# A minibinder against a YlmC/YmxH family sporulation protein

The surface covered by this binder, on a YlmC/YmxH family sporulation protein from Eubacteriales, comprised an exposed strand edge of alternating acidic and hydrophobic residues, the turn beyond it, and a short helix bearing aromatic side chains. The 74-residue minibinder paired its own strand with that edge and laid its helices over the neighbouring hydrophobic surface.

Target sequence: MRFWELSNKDVINCKNGHRLGCVGDLEIDVCKLCITDFYVPTGGKYCGCLGKKSEYKIPVGAVIRIGVDSILVDIDEKKCLVK

Starting binder sequence: MSEIVRIPFGSISEEEFEELRRAYPDATRHIARLLASGNREEARREIARLRRELPPEEQALLVILIIAEAQLSR

Backbone model:
């Protein structure tokens, strides 16, 4: 699987079936040489405020499976939502 | 010391990734295998060698591709 294909996959929370969106940013630890988190933008939940940037910060350890069309995660969305 | 970097991965086009992979095909694959097998110290040494050969703007992106392939490809 090519790495760039991850940006086209839907991130789905297996706890509730919510489609969170696609991977936006990655967070890496350069000293540990690992991806620690990835960010999924919420797409501007507030009407008329597309400039507002809320997002889910998802630890890589919460990933259950990376499939053909989706990335399944197991998260508590309220704890992962950041602004 | 710990250095955390946030990279705008989702805004990078498929063509940009493929250009980078074509430029360093054997090195990126070798280092990704080292990370996947747990040879973290050796992977760090190989990444350091590769970064000395790279333009500054490509260094961070290549490191991310290597790490991501090691962690997310399996």
């Amino acid at each position: 699987m090519r790495f760039w294909e991850l940006s086209n996959k839907d991130v789905i929370n297996c706890k509730n079936g919510h489609r969170l969106g696609c991977v936006g940013d990655l967070e890496i630890d350069v000293c540990k040489l690992c991806i620690t988190d990835f960010y999924v933008p919420t797409g501007g939940k507030y009407c008329g405020c597309l400039g507002k940037k809320s997002e889910y910060k998802i630890p890589v350890g919460a990933v259950i499976r990376i499939g053909v069309d989706s990335i399944l995660v197991d998260i508590d969305e309220k704890k992962c939502l950041v602004k | 010391m710990s250095e955390i970097v946030r990279i705008p991965f989702g805004s990078i086009s498929e063509e940009e990734f493929e250009e980078l992979r074509r430029a360093y095909p054997d090195a990126t694959r070798h280092i990704a295998r080292l990370l996947a097998s747990g040879n973290r110290e050796e992977a760090r040494r190989e990444i350091a060698r590769l970064r000395r050969e790279l333009p500054p703007e490509e260094q961070a992106l290549l490191v991310i591709l290597i790490i991501a392939e090691a962690q997310l490809s399996r």

All structures and binding outcomes here were computed, and none was measured in an assay. Each mutant was made from the best design so far, the incumbent.

## The paired strand and the loop after it

The R6N/L35V mutant was predicted to bind less avidly than the starting design. Binder R6, on the strand, had formed salt bridges with target D25 and E55 and rested against target Y39, while binder L35 in helix 2 touched target L33. Asparagine lacks arginine's charge and reach, and valine is shorter than leucine. The mutant could not be placed reliably on the target, and either replacement might have been responsible.

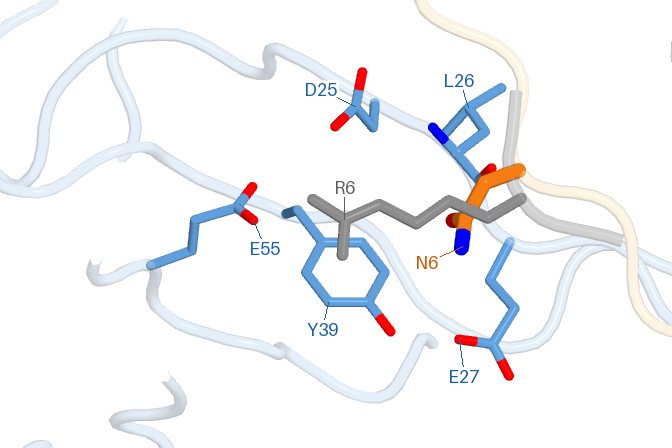
R6N near target D25, E27, Y39 and E55, with the old side chain gray, the new one orange and target residues blue. Dashes in these pictures mark polar contacts in a single prediction; the discussion ignores those that don't recur across predictions.

F9Q kept predicted affinity near the incumbent's. In the loop after the strand, binder F9 had nestled among target F3, W4, L6, S7, V23 and L26. Glutamine instead lay against target G24 and made a backbone hydrogen bond to target D25, while binder G10 lost its bond to target G24. The new polar contact may have offset the lost packing. The replacement was not kept.

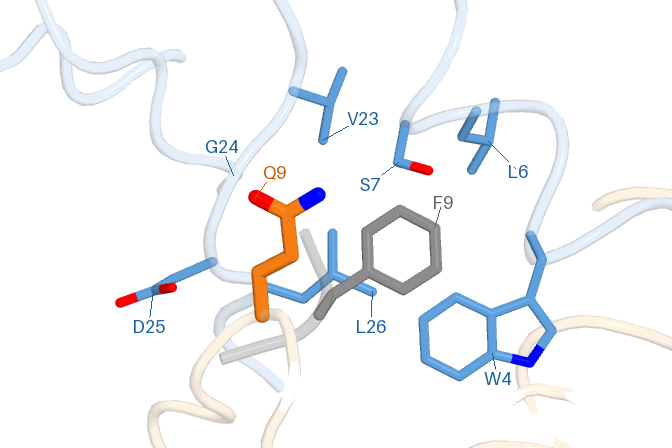
F9Q beside target W4, L6, S7 and V23 through L26.

With I4T/R6A/I64Q, modelled affinity fell steeply, and no dependable pose emerged. Binder I4 had lain across target E27 and D29, R6 had held its salt bridges, and I64 in helix 4 had met target I28. The mutant removed a positive charge and made both hydrophobic positions more polar, so the damage could not be apportioned.

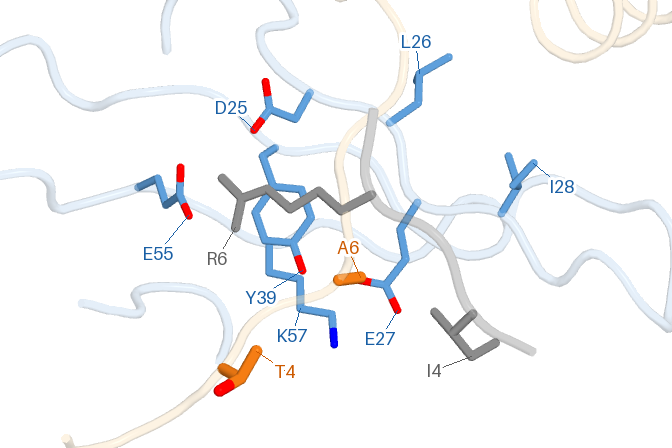
R6A and I4T laid onto the earlier pose, with target D25, E27, Y39 and E55.

The computed effect of V5D/F17Y was strongly unfavorable. Binder V5 had paired its backbone with target I28 and leaned on target V30, and binder F17 in helix 1 had contacted target F3 and W4. The mutant's placement was uncertain. A carboxylate against a hydrophobic neighbour seemed the likelier problem, although V5D was not tested alone.

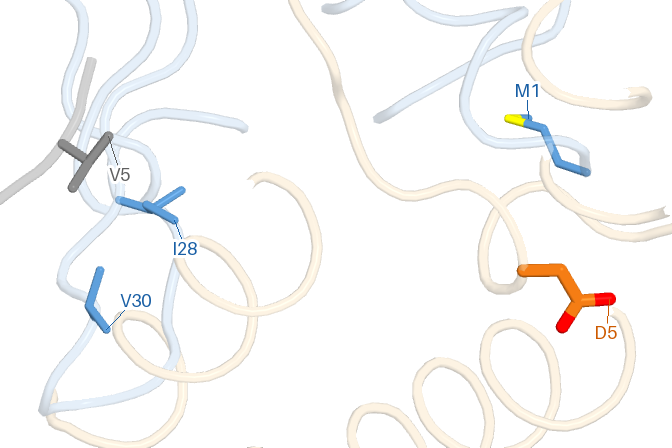
V5D laid onto the earlier pose, with target M1, I28 and V30.

R6I ranked far below the incumbent for predicted binding, again without a trustworthy pose. This time the arginine was the only residue changed. Isoleucine suits a strand well but offers nothing to target D25 and E55, which suggested that this acidic patch needed a long, positively charged partner. The starting design remained the incumbent.

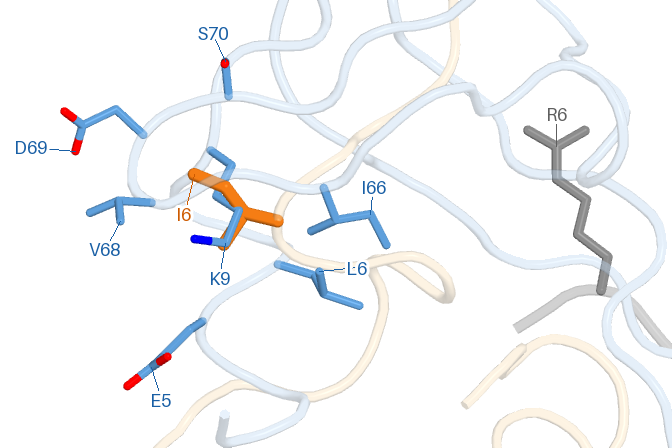
R6I laid onto the earlier pose, with target E5, L6, K9, I66 and D69.

## The helices over the hydrophobic face

F17Y/A68L/L72N roughly matched the incumbent in the prediction and was set aside. Binder Y17 kept target W4 but lost target F3. In helix 4, L68 touched target F3 as alanine had, and N72 traded target F3 and L6 for target M1. Binder V63 and I64 picked up target I28 and L26, respectively, perhaps compensating. The tolerance of tyrosine here also pointed toward V5D as the trouble in the earlier pair.

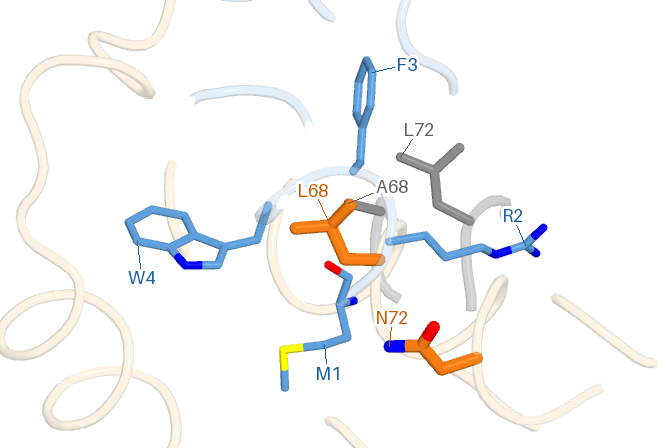
L72N and A68L with target M1, R2, F3 and W4, the old binder laid onto the new pose.

The E18H/R51H mutant was expected to bind about as avidly as the incumbent, which stayed in place. Binder E18 in helix 1 gave up its salt bridge to target R2, leaving a histidine that only grazed target W4. Position 51 in helix 3 lost a marginal contact with target V30. That salt bridge apparently contributed little, as is common for ion pairs open to solvent.

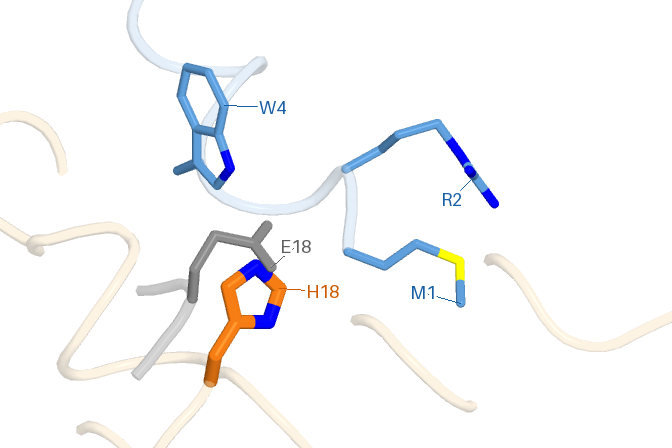
E18H beside target M1, R2 and W4.

I7V/I64M/L72F raised predicted affinity and became the incumbent. On the strand, V7 retained the backbone bond to target L26 and added contact with target I28. Binder M64 reached target F3, L26 and I28, where isoleucine had reached only I28. Binder F72 lay against target M1 and F3 in place of F3 and L6, and binder S2 lost its hydrogen bond to target D29. Flexible methionine plausibly fitted this hydrophobic surface better, but the gain belonged to the set as a whole.

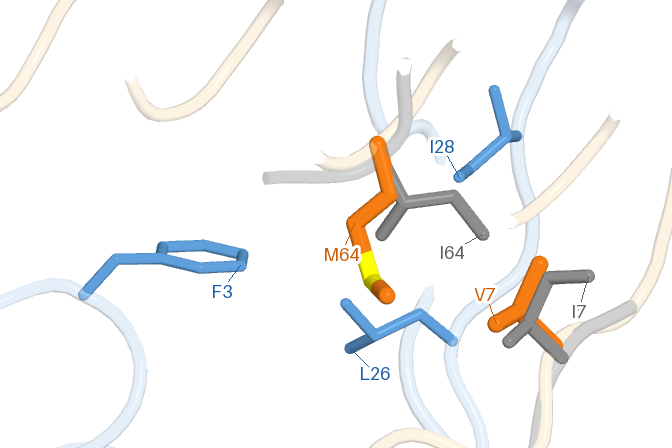
I64M and I7V with target F3, L26 and I28.

With I4L/E14P/R74Q, modelled affinity was essentially preserved, and the incumbent stood. Binder L4 covered target E27 and D29 as isoleucine had. In helix 1, P14 stayed against target W4 but could not make the glutamate's hydrogen bond to it. Neither residue at the binder's terminal position 74 had a persistent partner, so the interface changed little.

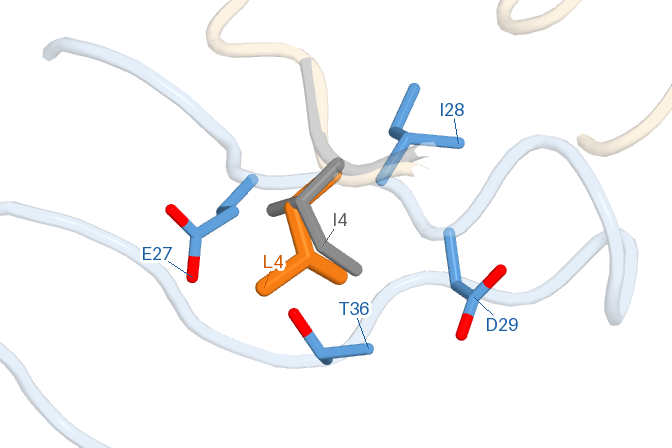
I4L beside target E27, I28, D29 and T36.

The computed effect of A68G was favorable, and it was carried forward. The alanine in helix 4 had pressed on target F3, whereas glycine only brushed target F3 and I35. Binder E18 gained a salt bridge to target R2, although binder R21 also approached that like charge, and binder R40 bonded to the backbone of target L33. Binder I47 and I67 lost target L33 and I35, respectively. Removing the methyl may have let the helices resettle, but simple crowding was a doubtful explanation, since leucine had been tolerated here alongside other replacements.

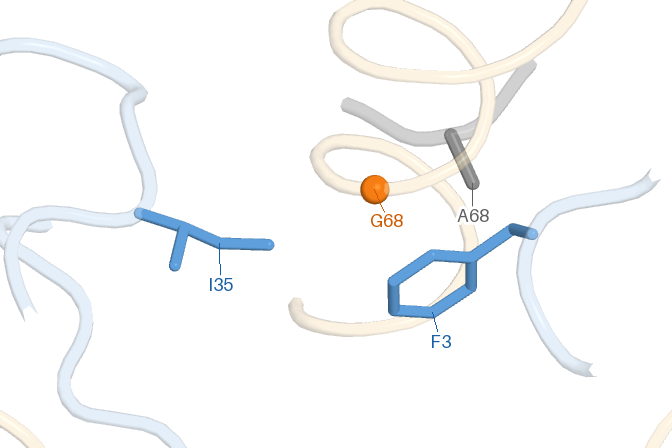
A68G with target F3 and I35.

A43L ranked below the new incumbent for predicted binding. Leucine in helix 3 made firm contact with target L33, which alanine had scarcely reached. However, binder R40 lost its bond to that residue's backbone, and binder F17 and F72 lost target F3 and V60, respectively. The added bulk may have bought a local contact at the expense of the wider fit.

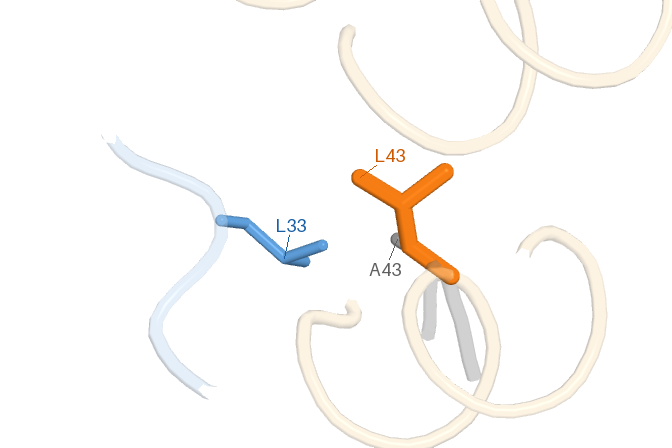
A43L beside target L33.

I4L/A60M outperformed the incumbent in the prediction and replaced it. Binder L4 still lay over target E27 and D29, and M60 in helix 4 just reached target V30, where alanine had made no lasting contact. Packing was gained or restored between binder V7, I47 and L65 and target I28, L33 and W4, respectively, while the binder's E18 salt bridge and R40 hydrogen bond disappeared. Because I4L had appeared in a neutral set, an indirect effect of methionine was plausible but unproven.

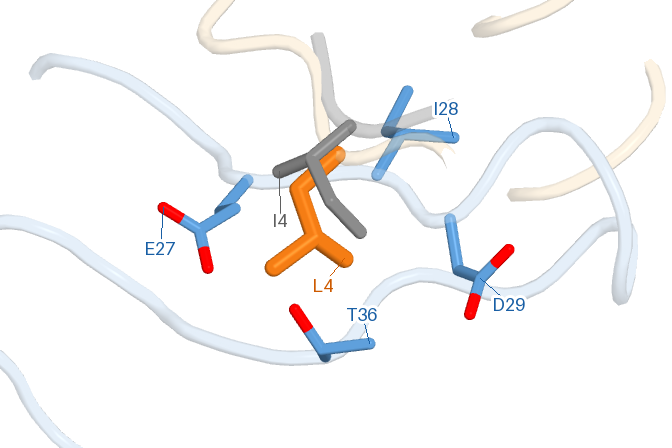
I4L with target E27, I28, D29 and T36.

## Around the target's aromatic helix and strand edge

The R21K/M64F mutant was predicted to bind less avidly than the incumbent. Lysine in helix 1 avoided the like-charge approach to target R2 but also abandoned target W4. Binder F64 touched target F3, L26 and I28, just as methionine had. Binder V5 gained target I28, yet binder E69 and S73 lost hydrogen bonds to the target backbone at F3 and M1, and binder F72 left target F38. A rigid ring may have displaced helix 4, or the arginine's packing may have been missed.

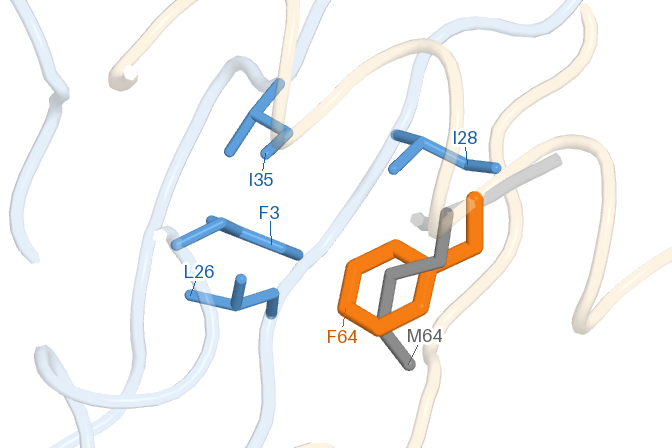
M64F among target F3, L26, I28 and I35.

F9M sharply lowered predicted affinity. Methionine kept much of the loop's packing and its backbone bond to target G24, but no longer reached target F3 or L6. Binder G10 lost its bond to target G24, and binder V7 and M64 lost target I28 and L26, respectively. Loss of the ring could not be the whole explanation, because glutamine had been tolerated in the starting design. Glutamine's alternative contacts, or the intervening replacements, may have made the difference.

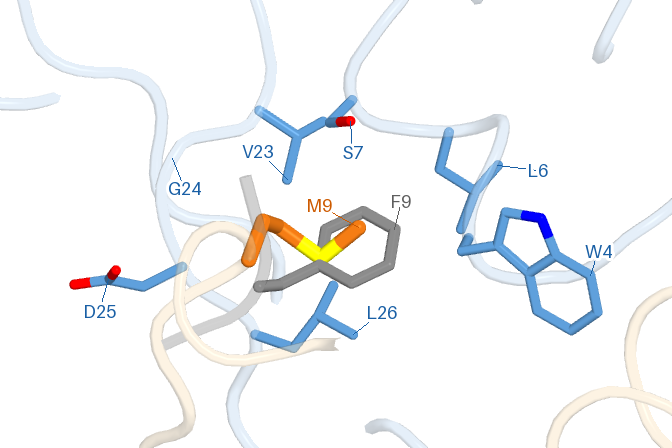
F9M beside target W4, L6, S7 and V23 through L26.

With F17L/E69I, modelled affinity held about level, and neither replacement was retained. Binder L17 kept target W4 but lost target F3. In helix 4, E69 had formed a salt bridge with target R2 and both touched and hydrogen-bonded to target F3, whereas isoleucine settled against target W4. Binder L65 gained target F3, binder E14 bonded to target N8, and binder R21 moved away from target R2. These changes may have balanced the losses, which also included binder F9's bond to target G24 and binder E18's contact with target W4.

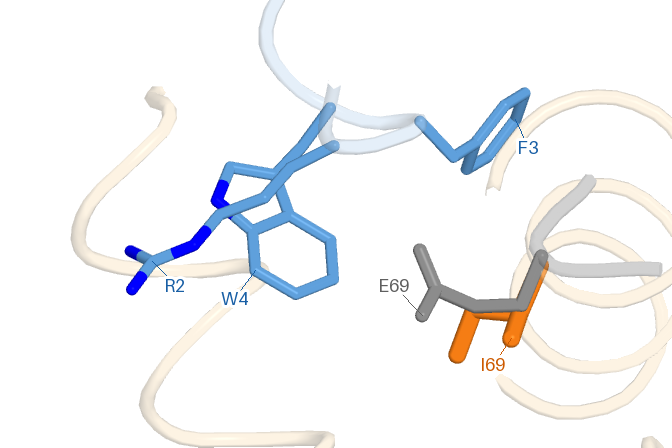
E69I with target R2, F3 and W4.

The computed effect of E3V/R74Q was favorable, making this mutant the incumbent. At the start of the strand, V3 preserved the backbone pairing and packing with target V30 and extended to target C31. Binder Q74 let go of a backbone bond that the arginine had by then formed with target M1. Valine favors strands and suits these nonpolar neighbours, and R74Q had been part of a neutral set, so E3V seemed the likelier contributor, though it was not isolated.

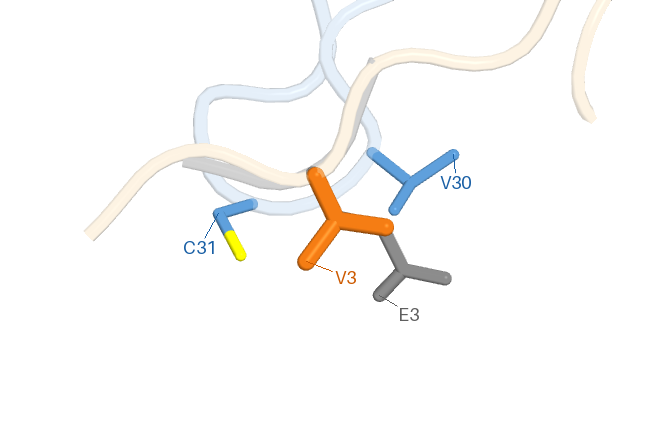
E3V beside target V30 and C31.

F9M/I12L ranked far below the incumbent for predicted binding. Binder position 12, in the loop, had no stable target contact with either side chain. M9 reached target F3 this time but still missed target L6, and binder G10 again lost its bond to target G24. The repetition suggested that methionine supported this loop poorly.

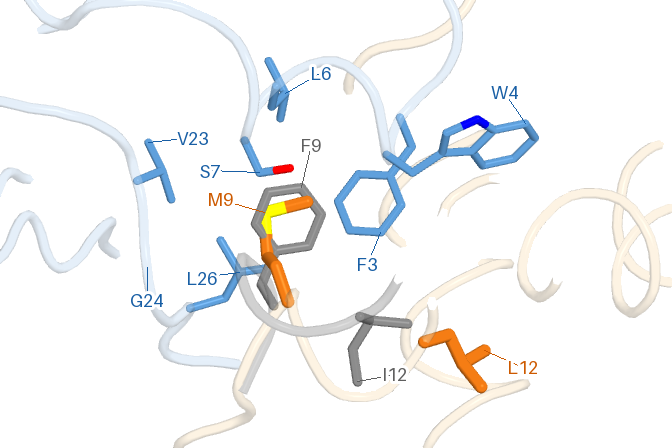
F9M and I12L with target F3, W4, L6, S7, V23, G24 and L26.

F17L alone fell far short of the incumbent in the prediction. As before, leucine in helix 1 held target W4 and lost target F3, but now no new contacts appeared elsewhere. The phenylalanine ring probably mattered for spanning both target aromatics. E69I may have masked its loss earlier, although the incumbent had also changed since then.

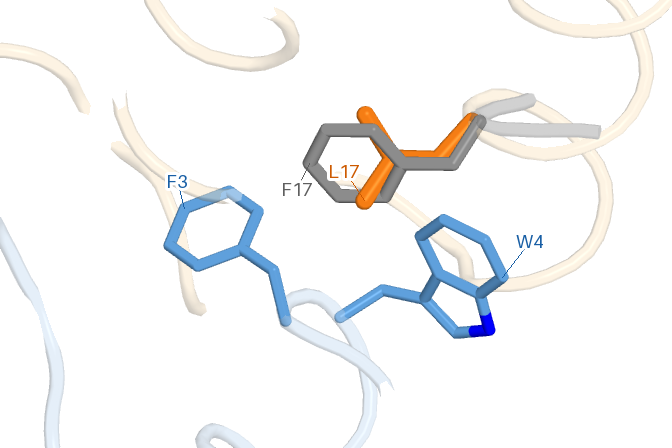
F17L beside target F3 and W4.

## The interface as a whole

The best design carried E3V/I4L/I7V/A60M/I64M/A68G/L72F/R74Q. It ranked far above the starting design for predicted binding, and its interface was modelled with confidence.

Final binder sequence: MSVLVRVPFGSISEEEFEELRRAYPDATRHIARLLASGNREEARREIARLRRELPPEEQMLLVMLIIGEAQFSQ

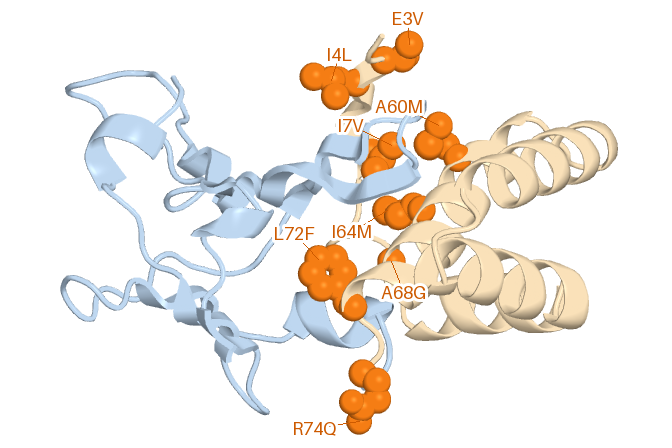
The final complex, with the target pale blue, the binder pale orange and side chains that differ from the start as orange spheres.

The predictions favored a binder whose strand and following loop paired with the target backbone from G24 to V30. Along that strand they favored valines at binder positions 3, 5 and 7, an aliphatic residue at 4, and arginine at 6 facing target D25 and E55. Around target F3 and W4, they favored phenylalanines at binder positions 9 and 17. In helix 4, glycine at 68 helped on its own, while methionines at 60 and 64 and phenylalanine at 72 were supported only as members of combinations.

The clearest things to avoid in the binder were isoleucine in place of R6, methionine at 9, an uncompensated leucine at 17 and the extra bulk of leucine at 43. Aspartate at 5 and glutamine or phenylalanine at 64 were suspect but never isolated. Binder positions 14, 18 and 51 appeared more forgiving. Overall, the predictions favored intact backbone pairing and broad, close coverage of target F3, W4, L26 and I28 over any one added contact.